The target was a carrier domain-containing protein from Bacteroidota, or possibly a single domain of it. Its binding site was a mostly helical surface, rich in methionine and other nonpolar residues, with acidic residues in the adjoining loops.

Target sequence: MDNKIIDYIKNELIVGSESIHIDANEDLLGGGLVDSLGMMKLVNFIEKEFELKIPAQDMVIENFMTVACISNYLKSKAE

Starting minibinder, 79 residues: GRHLRKFRDKKRKIISALENENLSLDSLITLYIAFNMEFGHFRDAAIRKGASRESIREFDEIYEVVGRLLIRRIKEAMQ

In silico complex, binder last:
């Protein structure tokens, strides 16, 4: 789960970033790795890849600040 | 300062995306929510770093301009 999300960020959201290491606990927004357009694309990728819908009320910094946060959120939604 | 300059760049990126891409209603809503998260994050960081009243006012002006544009596009997509 974490590696699919990290790979998407590296390959699709960060231009010229093939050698960049992204740690699962790195602040995506505060570090500037992902901006608003990137976060929109990331949410769309996650919904498609994991076949789920993220409600607007769940789109909060606590769930999306790091890859680890996103992964934990997605696990909480899995049945 | 640096936070304001980064936020001006993000405004330009969002406007460009809206001009050059047909975003679905769901994507527009996600972008609006992501923009609100990013605005709060950068504004709070700027305040903590001692940003001037003039800088904070420009943050708020950018937020209003981009926010109104996104709301307009959401309304158009709902029709």

The binder lay against this site mainly through its second helix, while its first helix reached target Asp35 and Leu37. Each variant was made from, and compared with, the best design up to that point, termed the parent. All structures and outcomes were computed, and none reflects a measured affinity.

The edit I14V shortened binder Ile14, a first-helix residue that only grazed target Ser36 and Leu37. The variant was a poorer predicted binder and was set aside. It could not be placed reliably on the target, and such faint original contacts did not explain the cost of losing one methylene group.

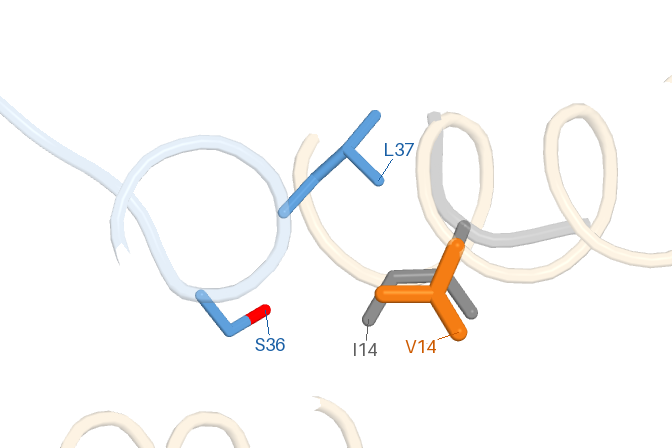
The I14V edit beside target Ser36 and Leu37, with the old side chain in gray, the new one in orange and target residues in blue. In every panel, a dashed line is a polar contact in that particular model; the description keeps to bonds found in a majority of the models.

On the second helix, H41N replaced a histidine that rested against target Leu29 and Gly30 and formed a hydrogen bond to the Gly30 backbone. Predicted affinity decreased, and no dependable model of the complex emerged. Asparagine can also form hydrogen bonds, but its small polar amide probably covered the nonpolar surface here less well than the ring.

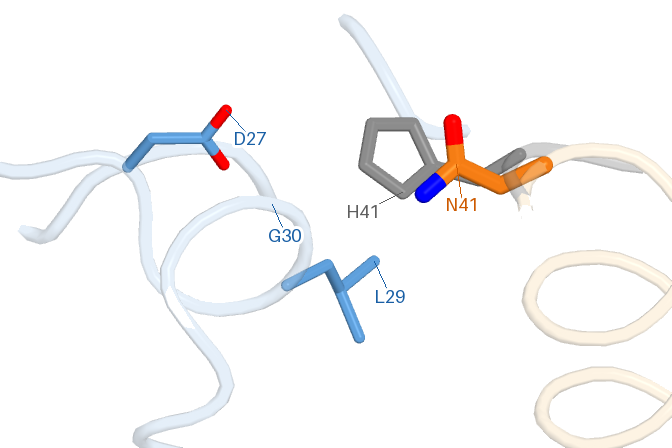
The H41N edit with target Asp27, Leu29 and Gly30.

Binder Ala17, whose methyl group met target Leu37 from the first helix, was enlarged in A17M. The edit was computed to be unfavorable. The bound arrangement became uncertain, so no new contacts could be assigned, but the space beside Leu37 may have been too shallow for methionine.

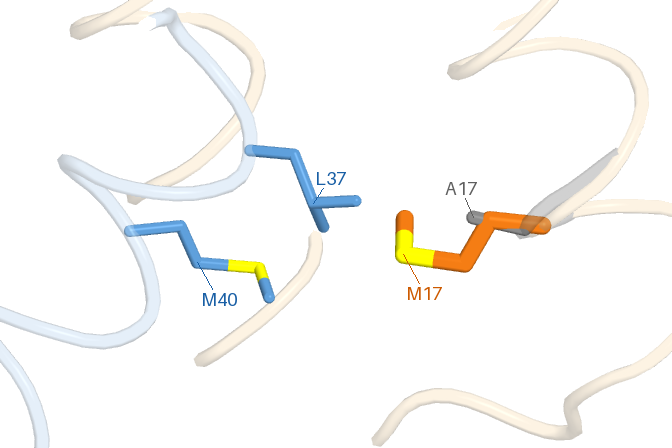
The A17M edit near target Leu37 and Met40.

The variant L31M/F35L altered two second-helix residues: Leu31, seated against target Ser36, Leu37 and Met40, and Phe35, which brushed Ser36. It was a poorer predicted binder, and the starting design remained the parent. With no trustworthy placement and neither edit tested alone, the loss could have reflected the more flexible methionine, the missing aromatic ring, or both.

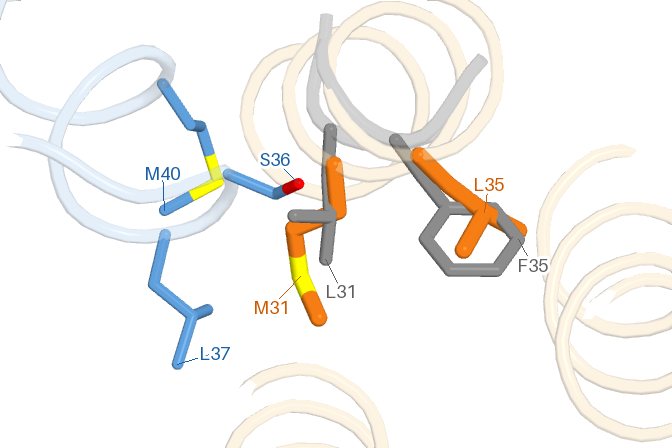
The L31M/F35L variant laid onto the parent's pose, with target Ser36, Leu37 and Met40.

In I33F, an aromatic ring replaced the second-helix isoleucine that lay on target Ala56 and Met59. Predicted affinity decreased. The variant's position on the target was left in doubt, possibly because a broad, rigid ring fitted this patch poorly despite being hydrophobic.

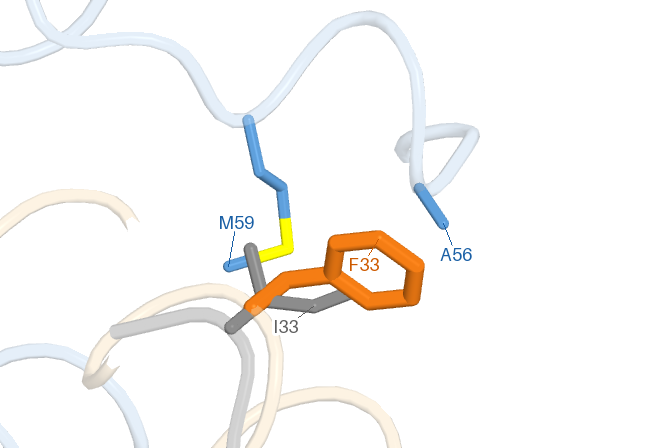
The I33F edit beside target Ala56 and Met59.

The edit R43H changed a second-helix arginine that had no consistent contact with the target. Predicted affinity was essentially unchanged, and the parent was retained. Histidine made no lasting contact either, suggesting that this position lay outside the interface.

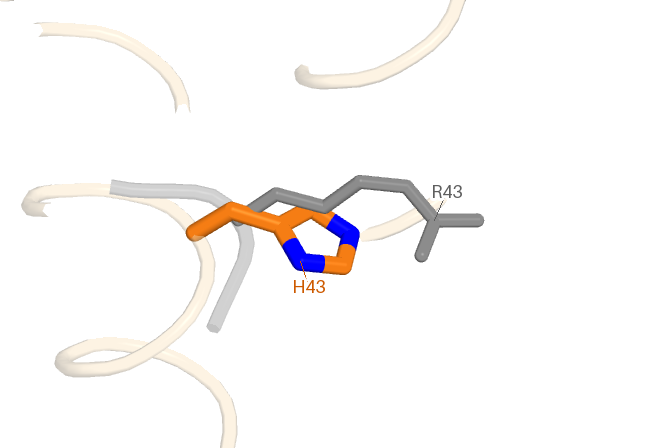
The R43H edit, with no target residue close enough to be drawn.

The adjacent binder residue, Phe42, also lacked a regular partner on the target and was replaced in F42L. This variant was a better predicted binder and became the parent. Leu42 lightly touched target Leu29 and Gly30, while binder His41 lost both its packing and its hydrogen bond with Gly30. These contacts alone did not account for the gain, although a smaller side chain may have let this end of the helix settle more comfortably.

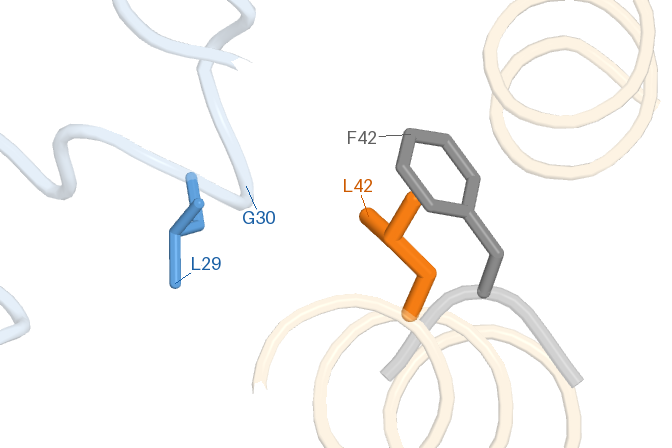
The F42L edit with target Leu29 and Gly30.

The variant K13R/I33R placed an arginine on each of the two contacting helices. In the parent, Lys13 only skimmed target Asp35 and Leu37, and Ile33 rested on Ala56 and Met59. Predicted affinity increased, and both edits were carried forward. Arg13 lay against target Asp35 and formed a salt bridge with it, while Arg33 kept the isoleucine's contacts and added a hydrogen bond to the Ala56 backbone. Unlike phenylalanine, arginine offers a flexible hydrocarbon stem and a hydrogen-donating tip, which may have suited that patch. The gain could not be assigned to either edit alone.

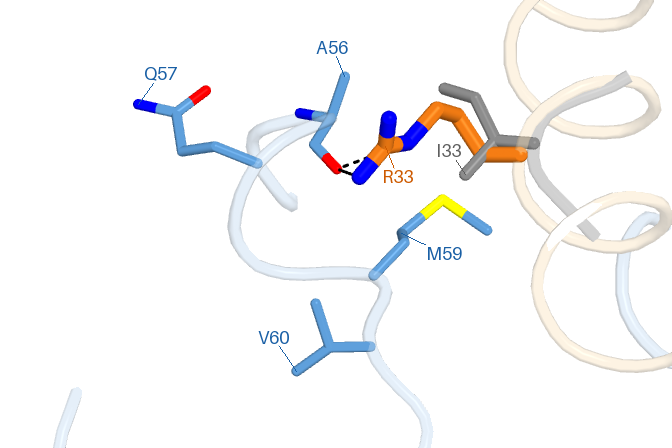
The I33R edit among target Ala56, Gln57, Met59 and Val60.

The edit E38K reversed the charge of binder Glu38, a second-helix residue that touched target Leu29 and Asp35 and formed hydrogen bonds to both the backbone and side chain of Ser36. It was computed to be strongly unfavorable, and no credible complex was obtained. A carboxylate can accept hydrogen bonds from a backbone amide and a hydroxyl, whereas the charged amine of lysine cannot, so the edit probably removed a polar anchor.

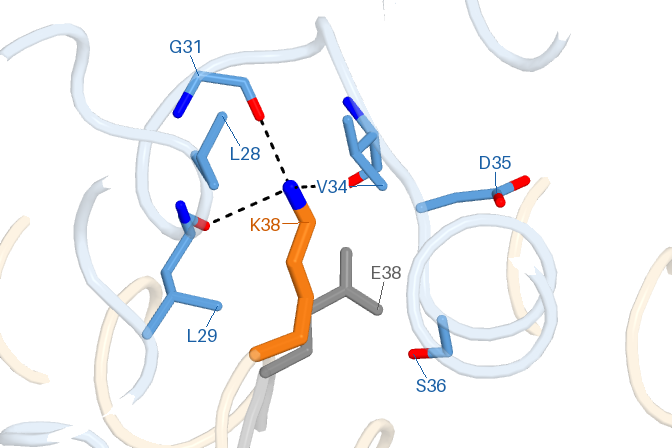
The E38K edit and nearby target residues, including Leu29, Asp35 and Ser36.

Binder Met37 extended from the second helix into a nonpolar cluster of target Leu29, Met59, Val60, Ile61 and Phe64. With M37D, predicted affinity decreased sharply. The binding mode could no longer be defined. Aspartate was likely too short to fill this space, and burying its charge would have meant shedding water with little compensation.

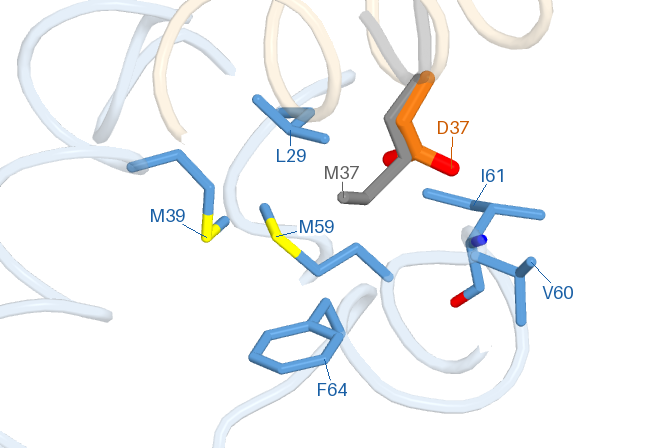
The M37D variant laid onto the parent's pose, with target Leu29, Met39, Met59, Val60, Ile61 and Phe64.

Two second-helix positions changed in S27N/H41V. Binder Ser27 formed a hydrogen bond to target Asn44, and His41 by now lay against Asp27, Leu29, Ile61 and Met65, with a hydrogen bond to Asp27. Predicted affinity stayed about level, so neither edit was kept. Asn27 preserved the bond to Asn44 and reached target Met40, whereas Val41 touched only Ile61. Elsewhere, binder Arg13 met target Leu37 and binder Asp26 formed a salt bridge with Lys53, but binder Leu23 and Met37 parted from Met40 and Leu29, respectively. Gains and losses may have balanced, with valine retaining enough nonpolar contact at position 41.

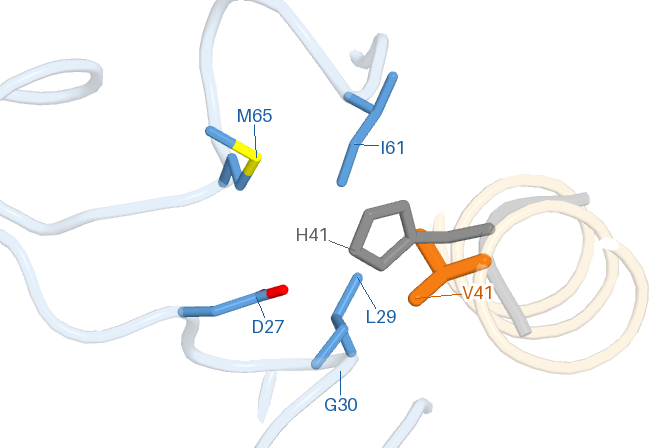
The H41V edit with target Asp27, Leu29, Gly30, Ile61 and Met65.

In H41E, glutamate replaced the same histidine, with its hydrogen bond to target Asp27 and its contacts with Leu29, Ile61 and Met65. The result was a far poorer predicted binder that could not be positioned with confidence. A negative charge was probably repelled by Asp27 and poorly accommodated by the nonpolar residues around it.

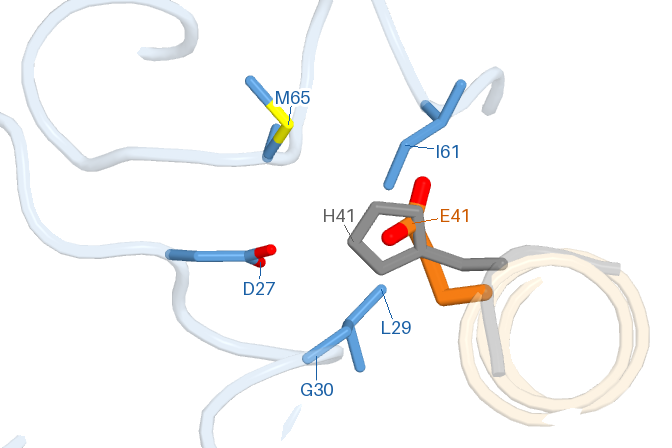
The H41E edit with target Asp27, Leu29, Gly30, Ile61 and Met65.

The edit S27N was also made alone, replacing the binder serine that bonded to target Asn44. It was computed to be roughly neutral and was not adopted. Asn27 again held the hydrogen bond and touched target Met40, while binder Leu23 lost its contact with Met40, apparently an even exchange.

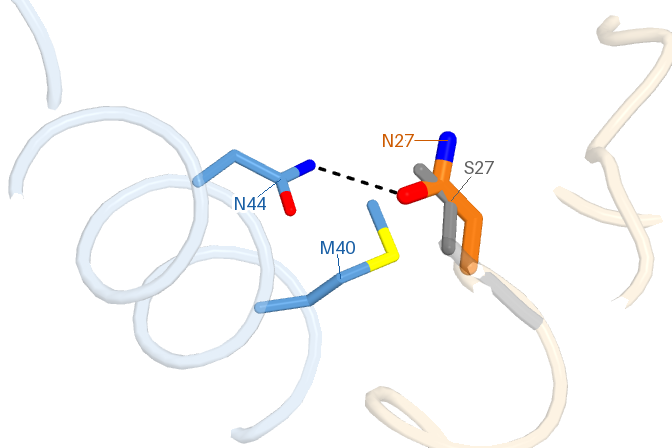
The S27N edit beside target Met40 and Asn44.

The variant L42Y put a tyrosine where binder Leu42 made glancing contact with target Leu29 and Gly30. Predicted affinity decreased greatly, and the geometry of the complex was unresolved. Since leucine had also outperformed phenylalanine, this position seemed to have little room for an aromatic ring.

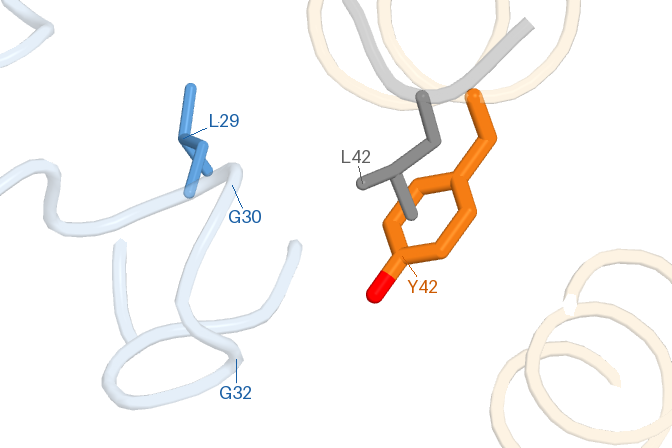
The L42Y edit near target Leu29, Gly30 and Gly32.

In S27T, a methyl group was added to binder Ser27, the hydrogen-bond partner of target Asn44. The edit was computed to be highly unfavorable. No reliable contacts were available to explain this. Because the larger asparagine had been tolerated, size alone was an unlikely cause, and threonine's branch next to the backbone may instead have crowded the interface or strained the helix.

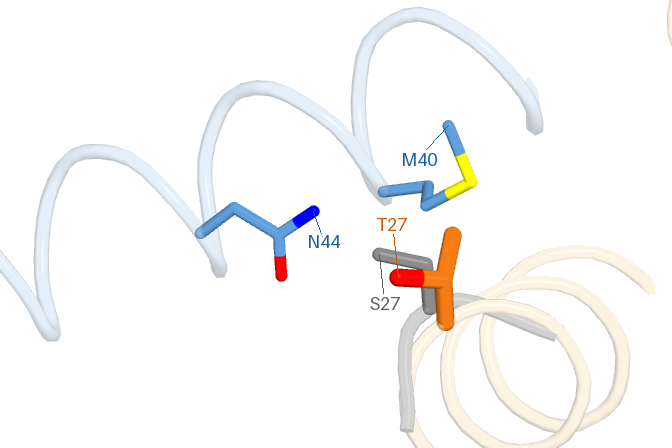
The S27T edit beside target Met40 and Asn44.

On the first helix, K10A trimmed a lysine that lay against target Asp35. The variant was a much better predicted binder and replaced the parent. Ala10 still touched Asp35, binder Arg13 gained contact with target Leu37, and binder Phe35 settled against Ser36, although binder Met37 lost contact with Leu29. The lysine had formed no salt bridge with Asp35, so a small, helix-favoring alanine may have allowed a closer approach at little cost.

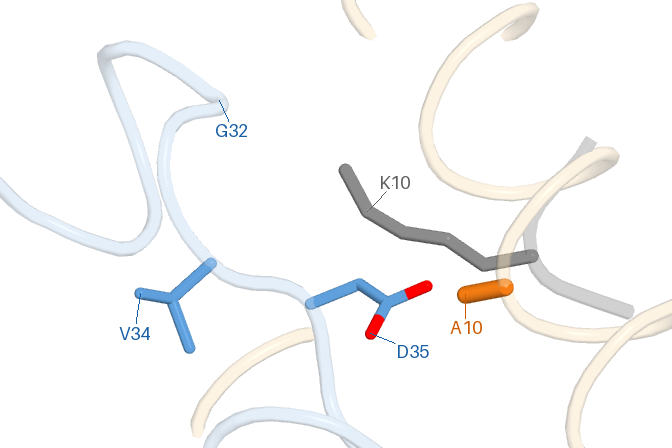
The K10A edit with target Gly32, Val34 and Asp35.

The best design overall carried K10A/K13R/I33R/F42L. It was a far better predicted binder than the starting design, and its interface was modelled with confidence.

Final sequence: GRHLRKFRDAKRRIISALENENLSLDSLITLYRAFNMEFGHLRDAAIRKGASRESIREFDEIYEVVGRLLIRRIKEAMQ

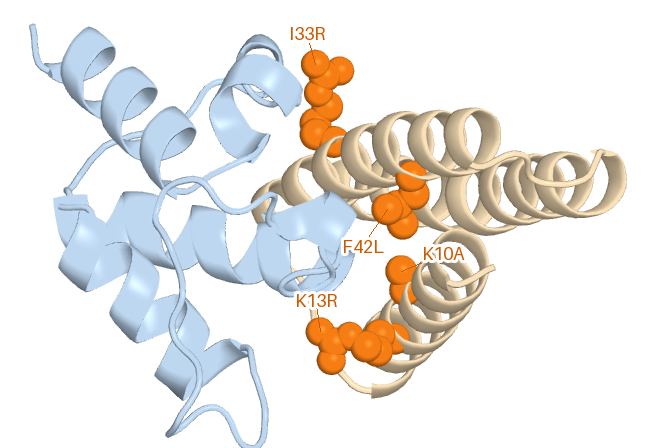
The whole final complex, with the target in pale blue, the binder in pale orange and side chains that differ from the start as orange spheres.

Taken together, the predictions favored a binder whose second helix combined nonpolar packing with well-placed hydrogen bonds. They called for a long nonpolar side chain at position 37, where methionine met target Met59, Val60, Ile61 and Phe64, and an acceptor at 38, where glutamate engaged target Ser36. Binder Thr30, Leu31 and Ala34 covered the target helix running from Ser36 to Val43, and binder Asp26 paired with target Lys53, although none was edited alone. Position 27 accepted serine or asparagine opposite target Asn44, and position 41 accepted histidine or, alongside S27N, valine. Around this core, the predictions preferred alanine at binder positions 10 and 17, isoleucine at 14, leucine at 42, and arginines at 13 and 33, tested as a pair, facing target Asp35 and the Ala56 backbone.

The predictions argued against methionine at binder position 17, phenylalanine at 33, asparagine at 41 and the L31M/F35L combination. They weighed most heavily against an acidic residue at 37 or 41, lysine at 38, tyrosine at 42 and threonine at 27.